Substitutions in a nanobody against a DUF1871 protein

The target was a DUF1871 domain-containing protein from Planctomycetia, possibly a single domain of it. The site combined helical surfaces near both ends of its chain with the two terminal loops.

Target sequence: MADLYEVVREAVHTKWDPIGIGESALELGEYDSYVSGLCNLLRSNPSEVEVFGYLWIVETDSLGLMGNRQATEQFAKWLRELVST

The binder was a 124-residue nanobody, numbered sequentially rather than by an antibody scheme.

Starting sequence: DVQLVESGGGLVHPGGSLRLSCAASGRVSFILAMGWFRQAPGKDREFVAAIRIYVGKAYYADSVQGRFTISRDNDKNSVYLQMNSLKPEDTAVYYCAANTNGITLRDPSDADYWGRGTQVTVSS

Folding the sequences together gives this model.
Amino acid sequence: MADLYEVVREAVHTKWDPIGIGESALELGEYDSYVSGLCNLLRSNPSEVEVFGYLWIVETDSLGLMGNRQATEQFAKWLRELVST
Amino acid sequence: DVQLVESGGGLVHPGGSLRLSCAASGRVSFILAMGWFRQAPGKDREFVAAIRIYVGKAYYADSVQGRFTISRDNDKNSVYLQMNSLKPEDTAVYYCAANTNGITLRDPSDADYWGRGTQVTVSS
């Protein structure tokens, strides 16, 4: 089973993929620039709302998308469960 | 596209021990919890033990608490169930299960992947 960076990187590209790139997203590394910051947040024992906030800024500000709140909330929950104690 | 393969089942006397293994292959990185369920003849499949893969926290059914220990080896993509002080009522087919959608693995509906099962028989 992979370390935190590797599982988060794969999940951002294949479970979340807010642009909707599909199968090639992981190989292209489209979201790679956000993975380290997300991992740092996840290591800080964040609330689900804090994880959502990070993802929402990536989606709507960095990527310029309208945002899919339900999908991003579901992904934030999944990430929080990945690291929760 | 996760495959789970159990091993280590067998026949033991009451008070004996067995160690079950479950190896995961395929897209294993998304497994959040792995564990064991069991099904005795004529009964529903019931929760035995589970472990959260990335934080290592284990949890158990009341009926096995203190006798069974679940552990993980993330390098081998495997979990183990050490079963001590076995009783005839532990006789069942033991199934490995995995949840890639959440950390809860207490009801059969929580699992999205299952192994084929391994028979454990505790008999005098």

Every structure and effect on binding was computed, not measured. Each mutant was made from, and compared with, the best design so far, called the parent. Substitutions always refer to the nanobody.

1. In CDR1, serine 29 was changed to phenylalanine and leucine 32 to methionine. Ser29 had hydrogen-bonded to target Glu10, and Leu32 had rested on target Trp78 and Leu82. Predicted binding was much weaker. The mutant could not be placed reliably, and neither substitution could be blamed individually.

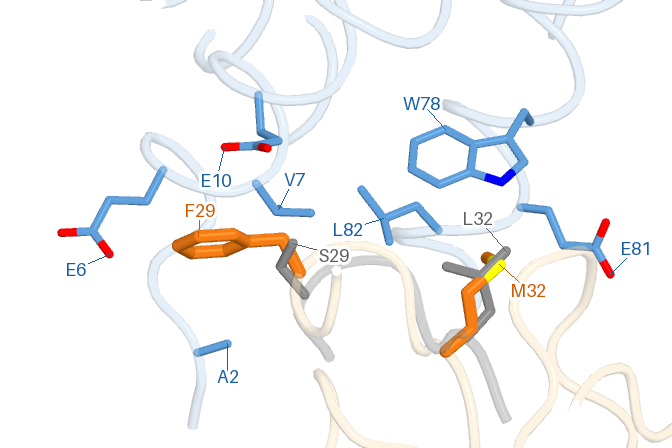
Serine 29 to phenylalanine and leucine 32 to methionine near target Glu10, Trp78 and Leu82, with old side chains gray, new ones orange and target residues blue. Only one of the repeated predictions is pictured each time, with dashes for its possible hydrogen bonds; a bond that most other predictions lack is treated as absent in the text.

2. In CDR2, arginine 52 went to histidine and valine 55 to leucine. Arg52 had hydrogen-bonded to target Ser84 and Thr85, while Val55 had grazed target Leu82, Val83 and Ser84. This mutant ranked far worse. Its position was uncertain; histidine may have been too short for arginine's bonds, though leucine could also have interfered.

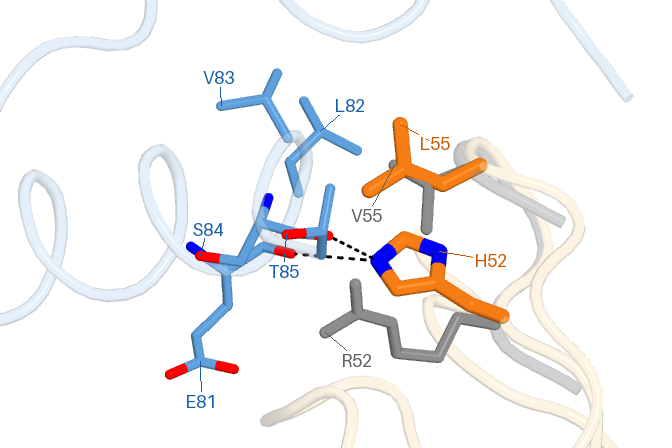
Arginine 52 to histidine and valine 55 to leucine beside target Glu81 through Thr85.

3. Leucine 32, against target Trp78 and Leu82, became isoleucine, and CDR3's isoleucine 103, against target Glu81, became threonine. The modelled interface improved, and this became the parent. Ile32 kept only Leu82, and Thr103 stayed on Glu81. Nanobody Arg52 traded its bond to the Ser84 side chain for one to the Glu81 backbone, and nanobody Tyr54 exchanged target Met1 for Asp3. Threonine may have suited its charged neighbour better, but the substitutions were not separated.

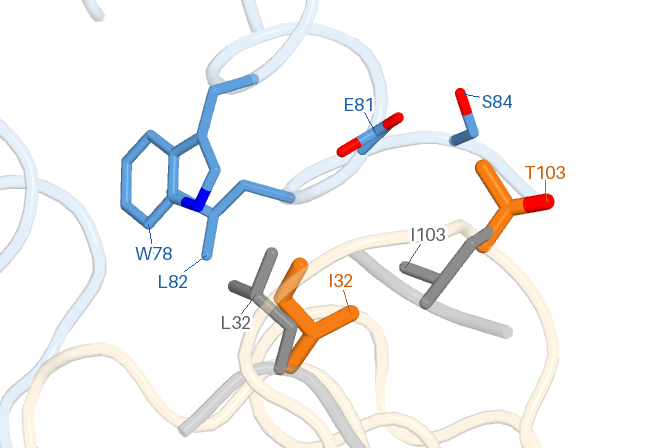
Leucine 32 to isoleucine and isoleucine 103 to threonine near target Trp78, Glu81 and Leu82.

4. Serine 29, the partner of target Glu10, was changed to tyrosine alone. Predicted affinity was far lower. No dependable complex emerged, suggesting that a rigid ring fitted poorly here, as it may have in mutant 1.

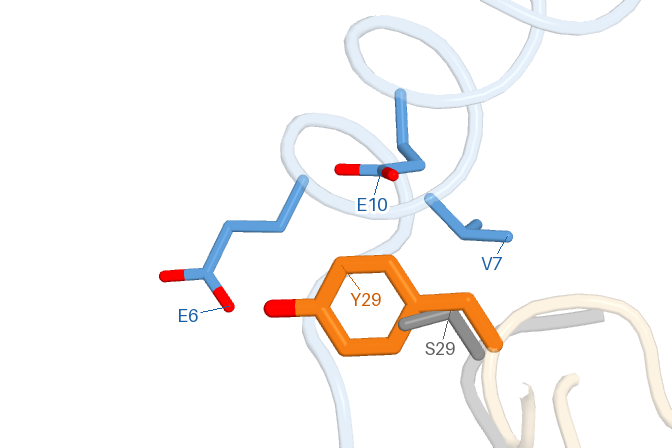
Serine 29 to tyrosine beside target Glu6, Val7 and Glu10.

5. Lysine 57 in CDR2 went to asparagine and glycine 102 in CDR3 to leucine. The lysine had brushed target Thr85, and the glycine backbone had hydrogen-bonded to target Glu81. The pair came out behind in the prediction. Asn57 lay against Thr85, Leu102 met target Lys77 and Trp78, and nanobody Arg52 gained a salt bridge to Glu81. These gains perhaps could not replace the lost backbone bond.

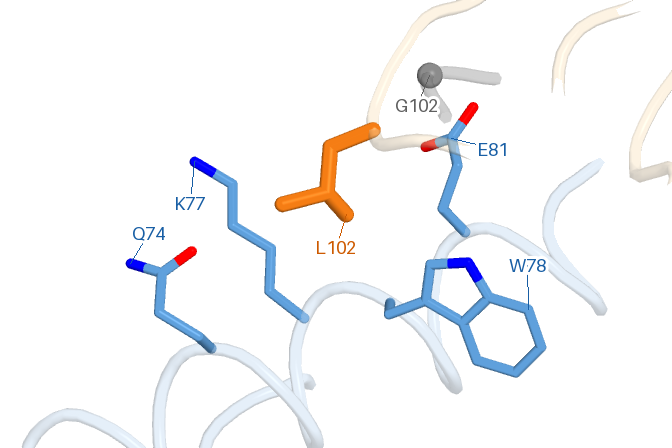
Glycine 102 to leucine near target Lys77, Trp78 and Glu81.

6. Tyrosine 54 in CDR2, which covered target Asp3, Val7 and Leu82, was changed to aspartate. The modelled interface deteriorated sharply. The binding geometry was unresolved, but a short acid would probably cover the greasy patch poorly and repel Asp3.

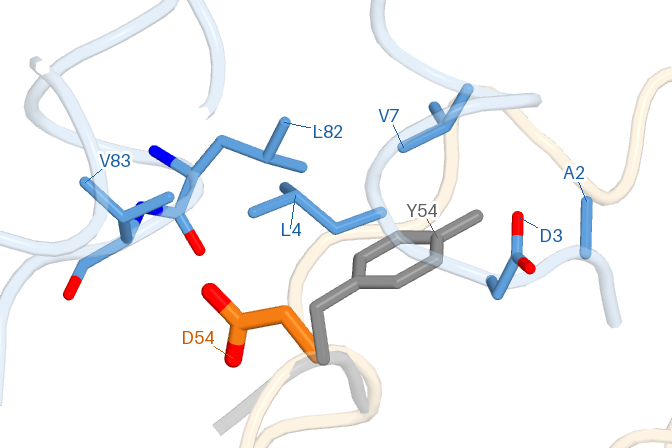
Tyrosine 54 to aspartate, laid onto the parent's pose, near target Asp3, Val7 and Leu82.

7. Serine 29, still bonded to target Glu10, went to methionine. Predicted binding was essentially unchanged, and the parent was kept. Met29 lay along target Ala2, Val7 and Glu10. Packing apparently compensated for the hydrogen bond, with a flexible chain fitting where rings had not.

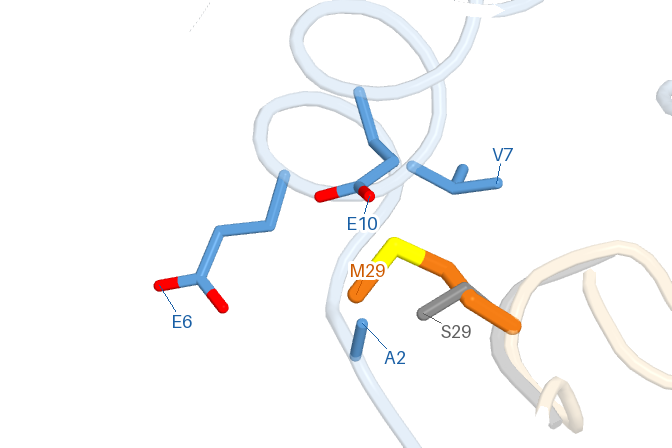
Serine 29 to methionine beside target Ala2, Val7 and Glu10.

8. Valine 28 in CDR1, touching target Met1, became leucine, and tyrosine 54, on target Asp3, Val7 and Leu82, became asparagine. The mutant ranked much worse. It had no trustworthy placement. Losing the ring was a plausible cause even without added charge, although Leu28 was not tested alone.

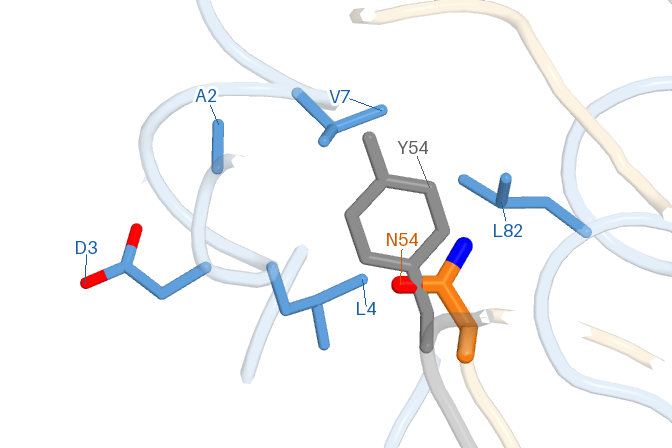
Tyrosine 54 to asparagine near target Asp3, Val7 and Leu82.

9. Isoleucine 53 in CDR2 went to glutamine and asparagine 101 in CDR3 to arginine. The former had leaned on target Met1, and the latter had skimmed target Trp78 and Glu81. Predicted affinity fell steeply. Without a credible complex, lost hydrophobic contact could not be distinguished from crowding by arginine.

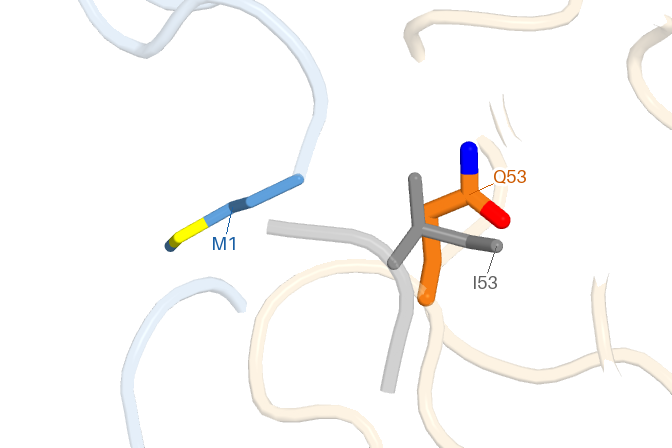
Isoleucine 53 to glutamine beside target Met1.

10. Arginine 52 was changed to lysine and lysine 57 to histidine. Arg52 had bonded to the backbone of target Glu81 and Ser84, while Lys57 had only just reached target Thr85. Predicted binding was much stronger, making this the parent. Lys52 kept those bonds and His57 settled against Thr85. Nanobody Ile32 gained target Trp78, and nanobody Tyr54 gained target Ala2. Either substitution, or both, may have let the loops seat more closely.

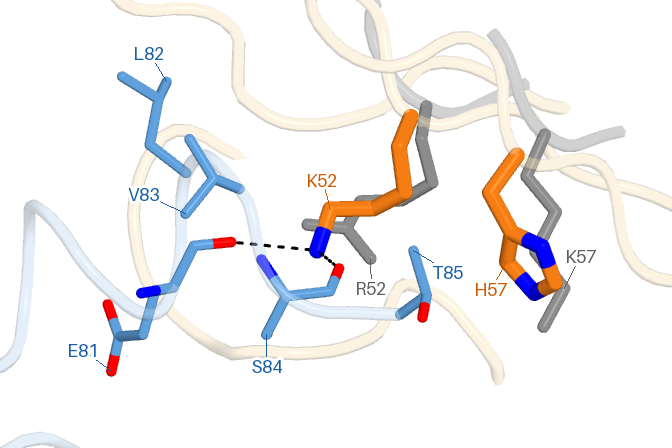
Arginine 52 to lysine and lysine 57 to histidine near target Glu81, Ser84 and Thr85.

11. Isoleucine 32 became tyrosine and glycine 102 became serine. Ile32 had sat against target Trp78, Glu81 and Leu82, and Gly102 had bonded to Glu81. The prediction put this mutant far behind. Its arrangement on the target was unclear, and added bulk at either position could have been responsible.

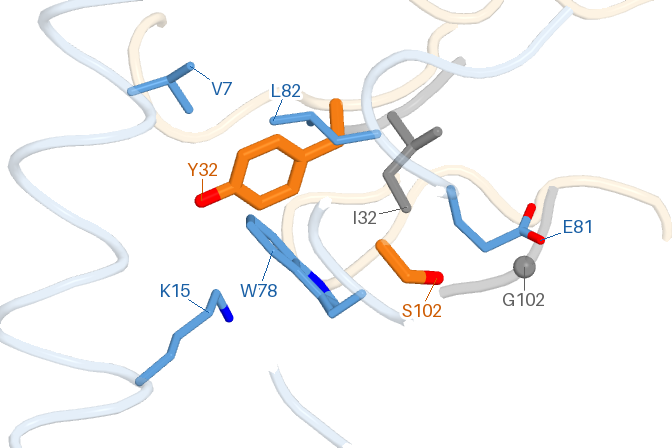
Isoleucine 32 to tyrosine and glycine 102 to serine near target Trp78, Glu81 and Leu82.

12. Isoleucine 32, on target Trp78, Glu81 and Leu82, went to asparagine alone. Predicted affinity was lower. Asn32 retained only Leu82, although nanobody Thr103 gained contact with target Ser84. A polar amide probably made a poor partner for this largely hydrophobic surface.

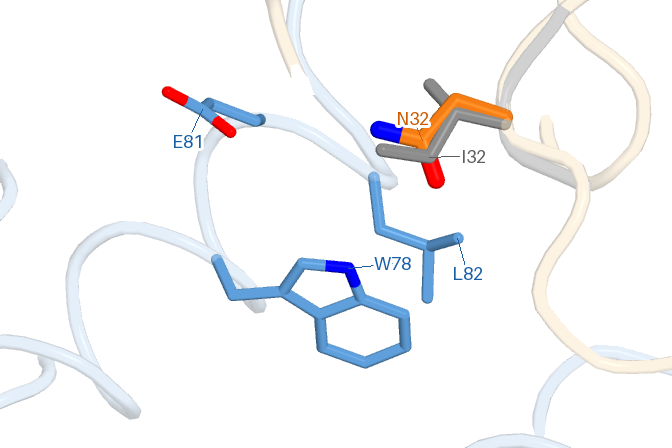
Isoleucine 32 to asparagine beside target Trp78, Glu81 and Leu82.

13. Glycine 102, with its backbone bond to target Glu81, was changed to lysine. The modelled interface deteriorated greatly. Lys102 found no lasting partner, and distant contacts shifted: nanobody Ser29 lost target Glu10, while nanobody Phe30 left target Ala11 and Lys15 for Glu6. Despite its complementary charge, the side chain seemed to displace the binder.

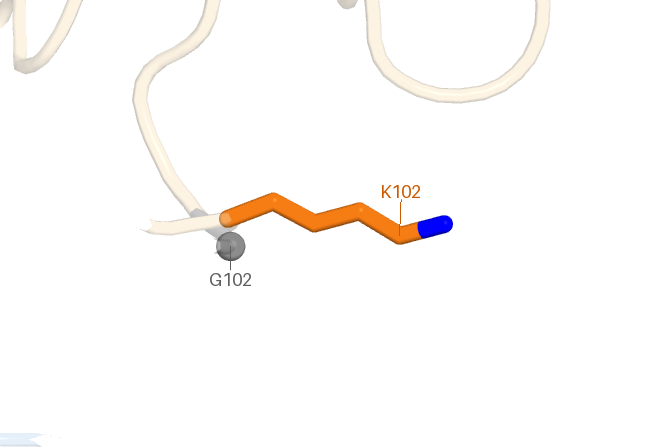
Glycine 102 to lysine, with the old binder laid onto the new pose and no target residue near enough to draw.

14. Glycine 102, bonded to target Glu81, went to leucine, this time alone. The mutant ranked worse. Leu102 again met target Lys77 and Trp78, while nanobody Lys52 formed a salt bridge and nanobody Thr104 a hydrogen bond with Glu81. The backbone bond was again lost, so leucine could have accounted for mutant 5's result too.

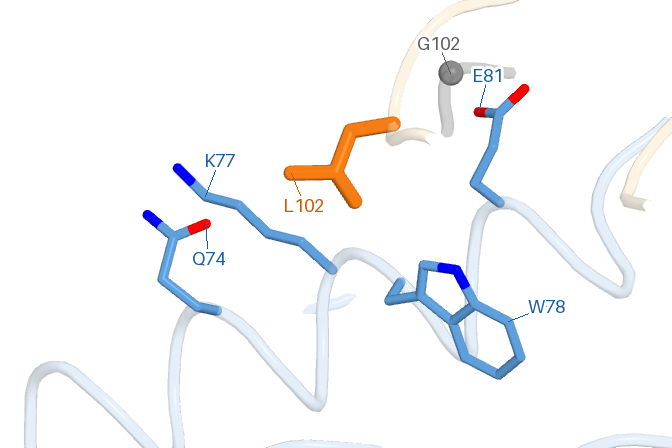
Glycine 102 to leucine near target Gln74, Lys77, Trp78 and Glu81.

15. Threonine 103, only loosely touching target Glu81 and Ser84, became asparagine. Predicted affinity was higher, and the substitution was carried forward. Asn103 hydrogen-bonded to Ser84, probably because its amide reached further than threonine's hydroxyl.

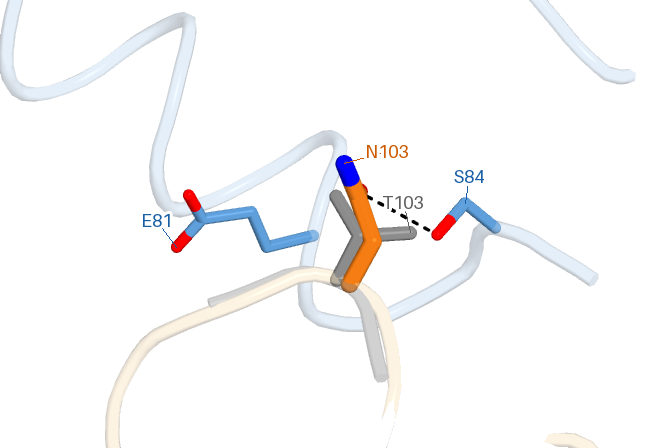
Threonine 103 to asparagine beside target Glu81 and Ser84.

16. Isoleucine 32, against target Trp78, Glu81 and Leu82, went to threonine, and histidine 57, against target Thr85, went to arginine. Predicted binding weakened severely. No reliable structure resulted. Polarity at position 32 may have contributed, as in mutant 12, but arginine's share was unknown.

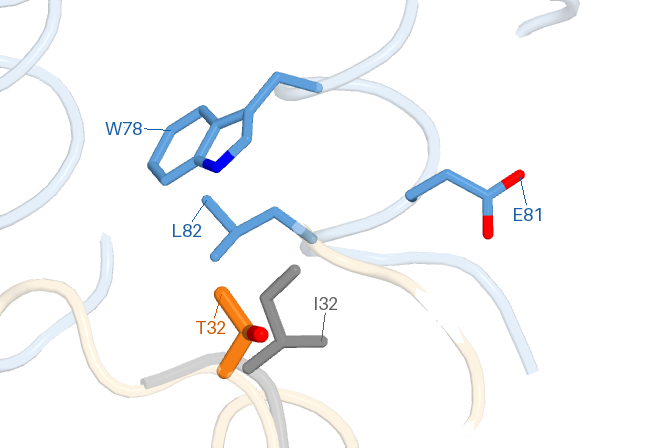
Isoleucine 32 to threonine near target Trp78, Glu81 and Leu82.

17. Glycine 102, whose backbone held target Glu81, was changed to phenylalanine. It came out far behind in the prediction. Phe102 made no consistent contact, and nanobody Tyr54 lost target Ala2. As with lysine and leucine, a side chain apparently prevented the close approach that glycine allowed.

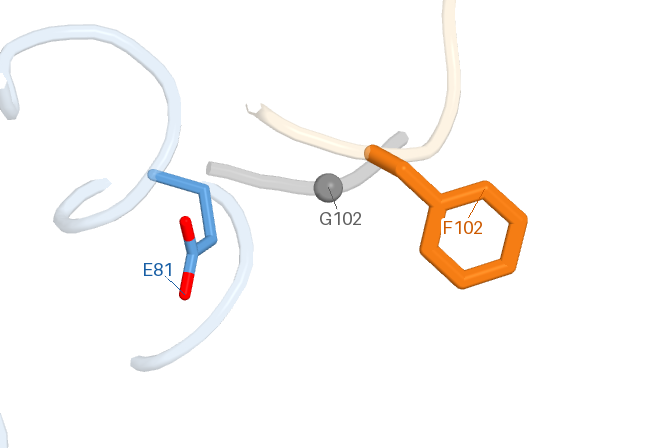
Glycine 102 to phenylalanine near target Glu81.

18. Tyrosine 54, spanning target Ala2, Asp3, Leu4, Val7 and Leu82, became tryptophan. The mutant ranked far worse. Trp54 kept only Val7 and Leu82, and target Met1 lost its packing with nanobody Val28 and Ile53 and its backbone bond with framework Asn74. The larger ring probably pushed the target's N-terminus away, so size appeared to matter as well as aromatic character.

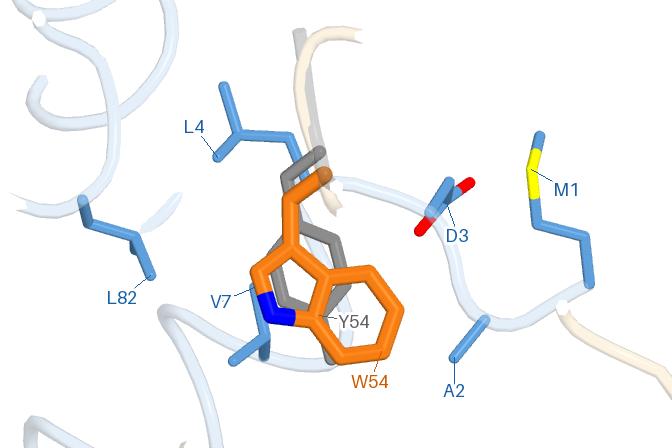
Tyrosine 54 to tryptophan beside target Met1 through Leu4, Val7 and Leu82.

The best design overall was mutant 15, which differed from the start by Ile32, Lys52, His57 and Asn103. It ranked far better than the start, with a confidently predicted interface.

Final sequence: DVQLVESGGGLVHPGGSLRLSCAASGRVSFIIAMGWFRQAPGKDREFVAAIKIYVGHAYYADSVQGRFTISRDNDKNSVYLQMNSLKPEDTAVYYCAANTNGNTLRDPSDADYWGRGTQVTVSS

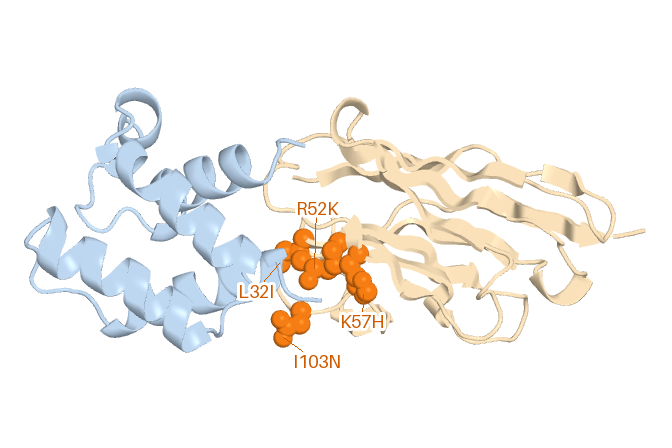
The final complex, with the target pale blue, the nanobody pale orange and side chains differing from the start as orange spheres.

The predictions favored hydrophobic cover over the target's helices: nanobody Tyr54 on Val7, Leu82 and the N-terminal segment, and Ile32 on Trp78 and Leu82. Nanobody Phe30, never varied, stretched from target Val7 to Lys15 and onto Trp78. Target Met1 was held by nanobody Val28, Ile53, Asn74 and Asn77.

Toward the target's C-terminus, they favored well-placed hydrogen bonds: the nanobody's Thr100 backbone to Trp78, Gly102 backbone to Glu81, Lys52 to Glu81 and Ser84, and Asn103 to Ser84. Nanobody His57 rested on target Thr85, though its benefit was never separated from that of Lys52. Position 29 accepted serine or methionine beside target Glu10.

The predictions argued against rings at 29, polar residues at 32, smaller polar or larger aromatic replacements at 54, and giving up glycine at 102.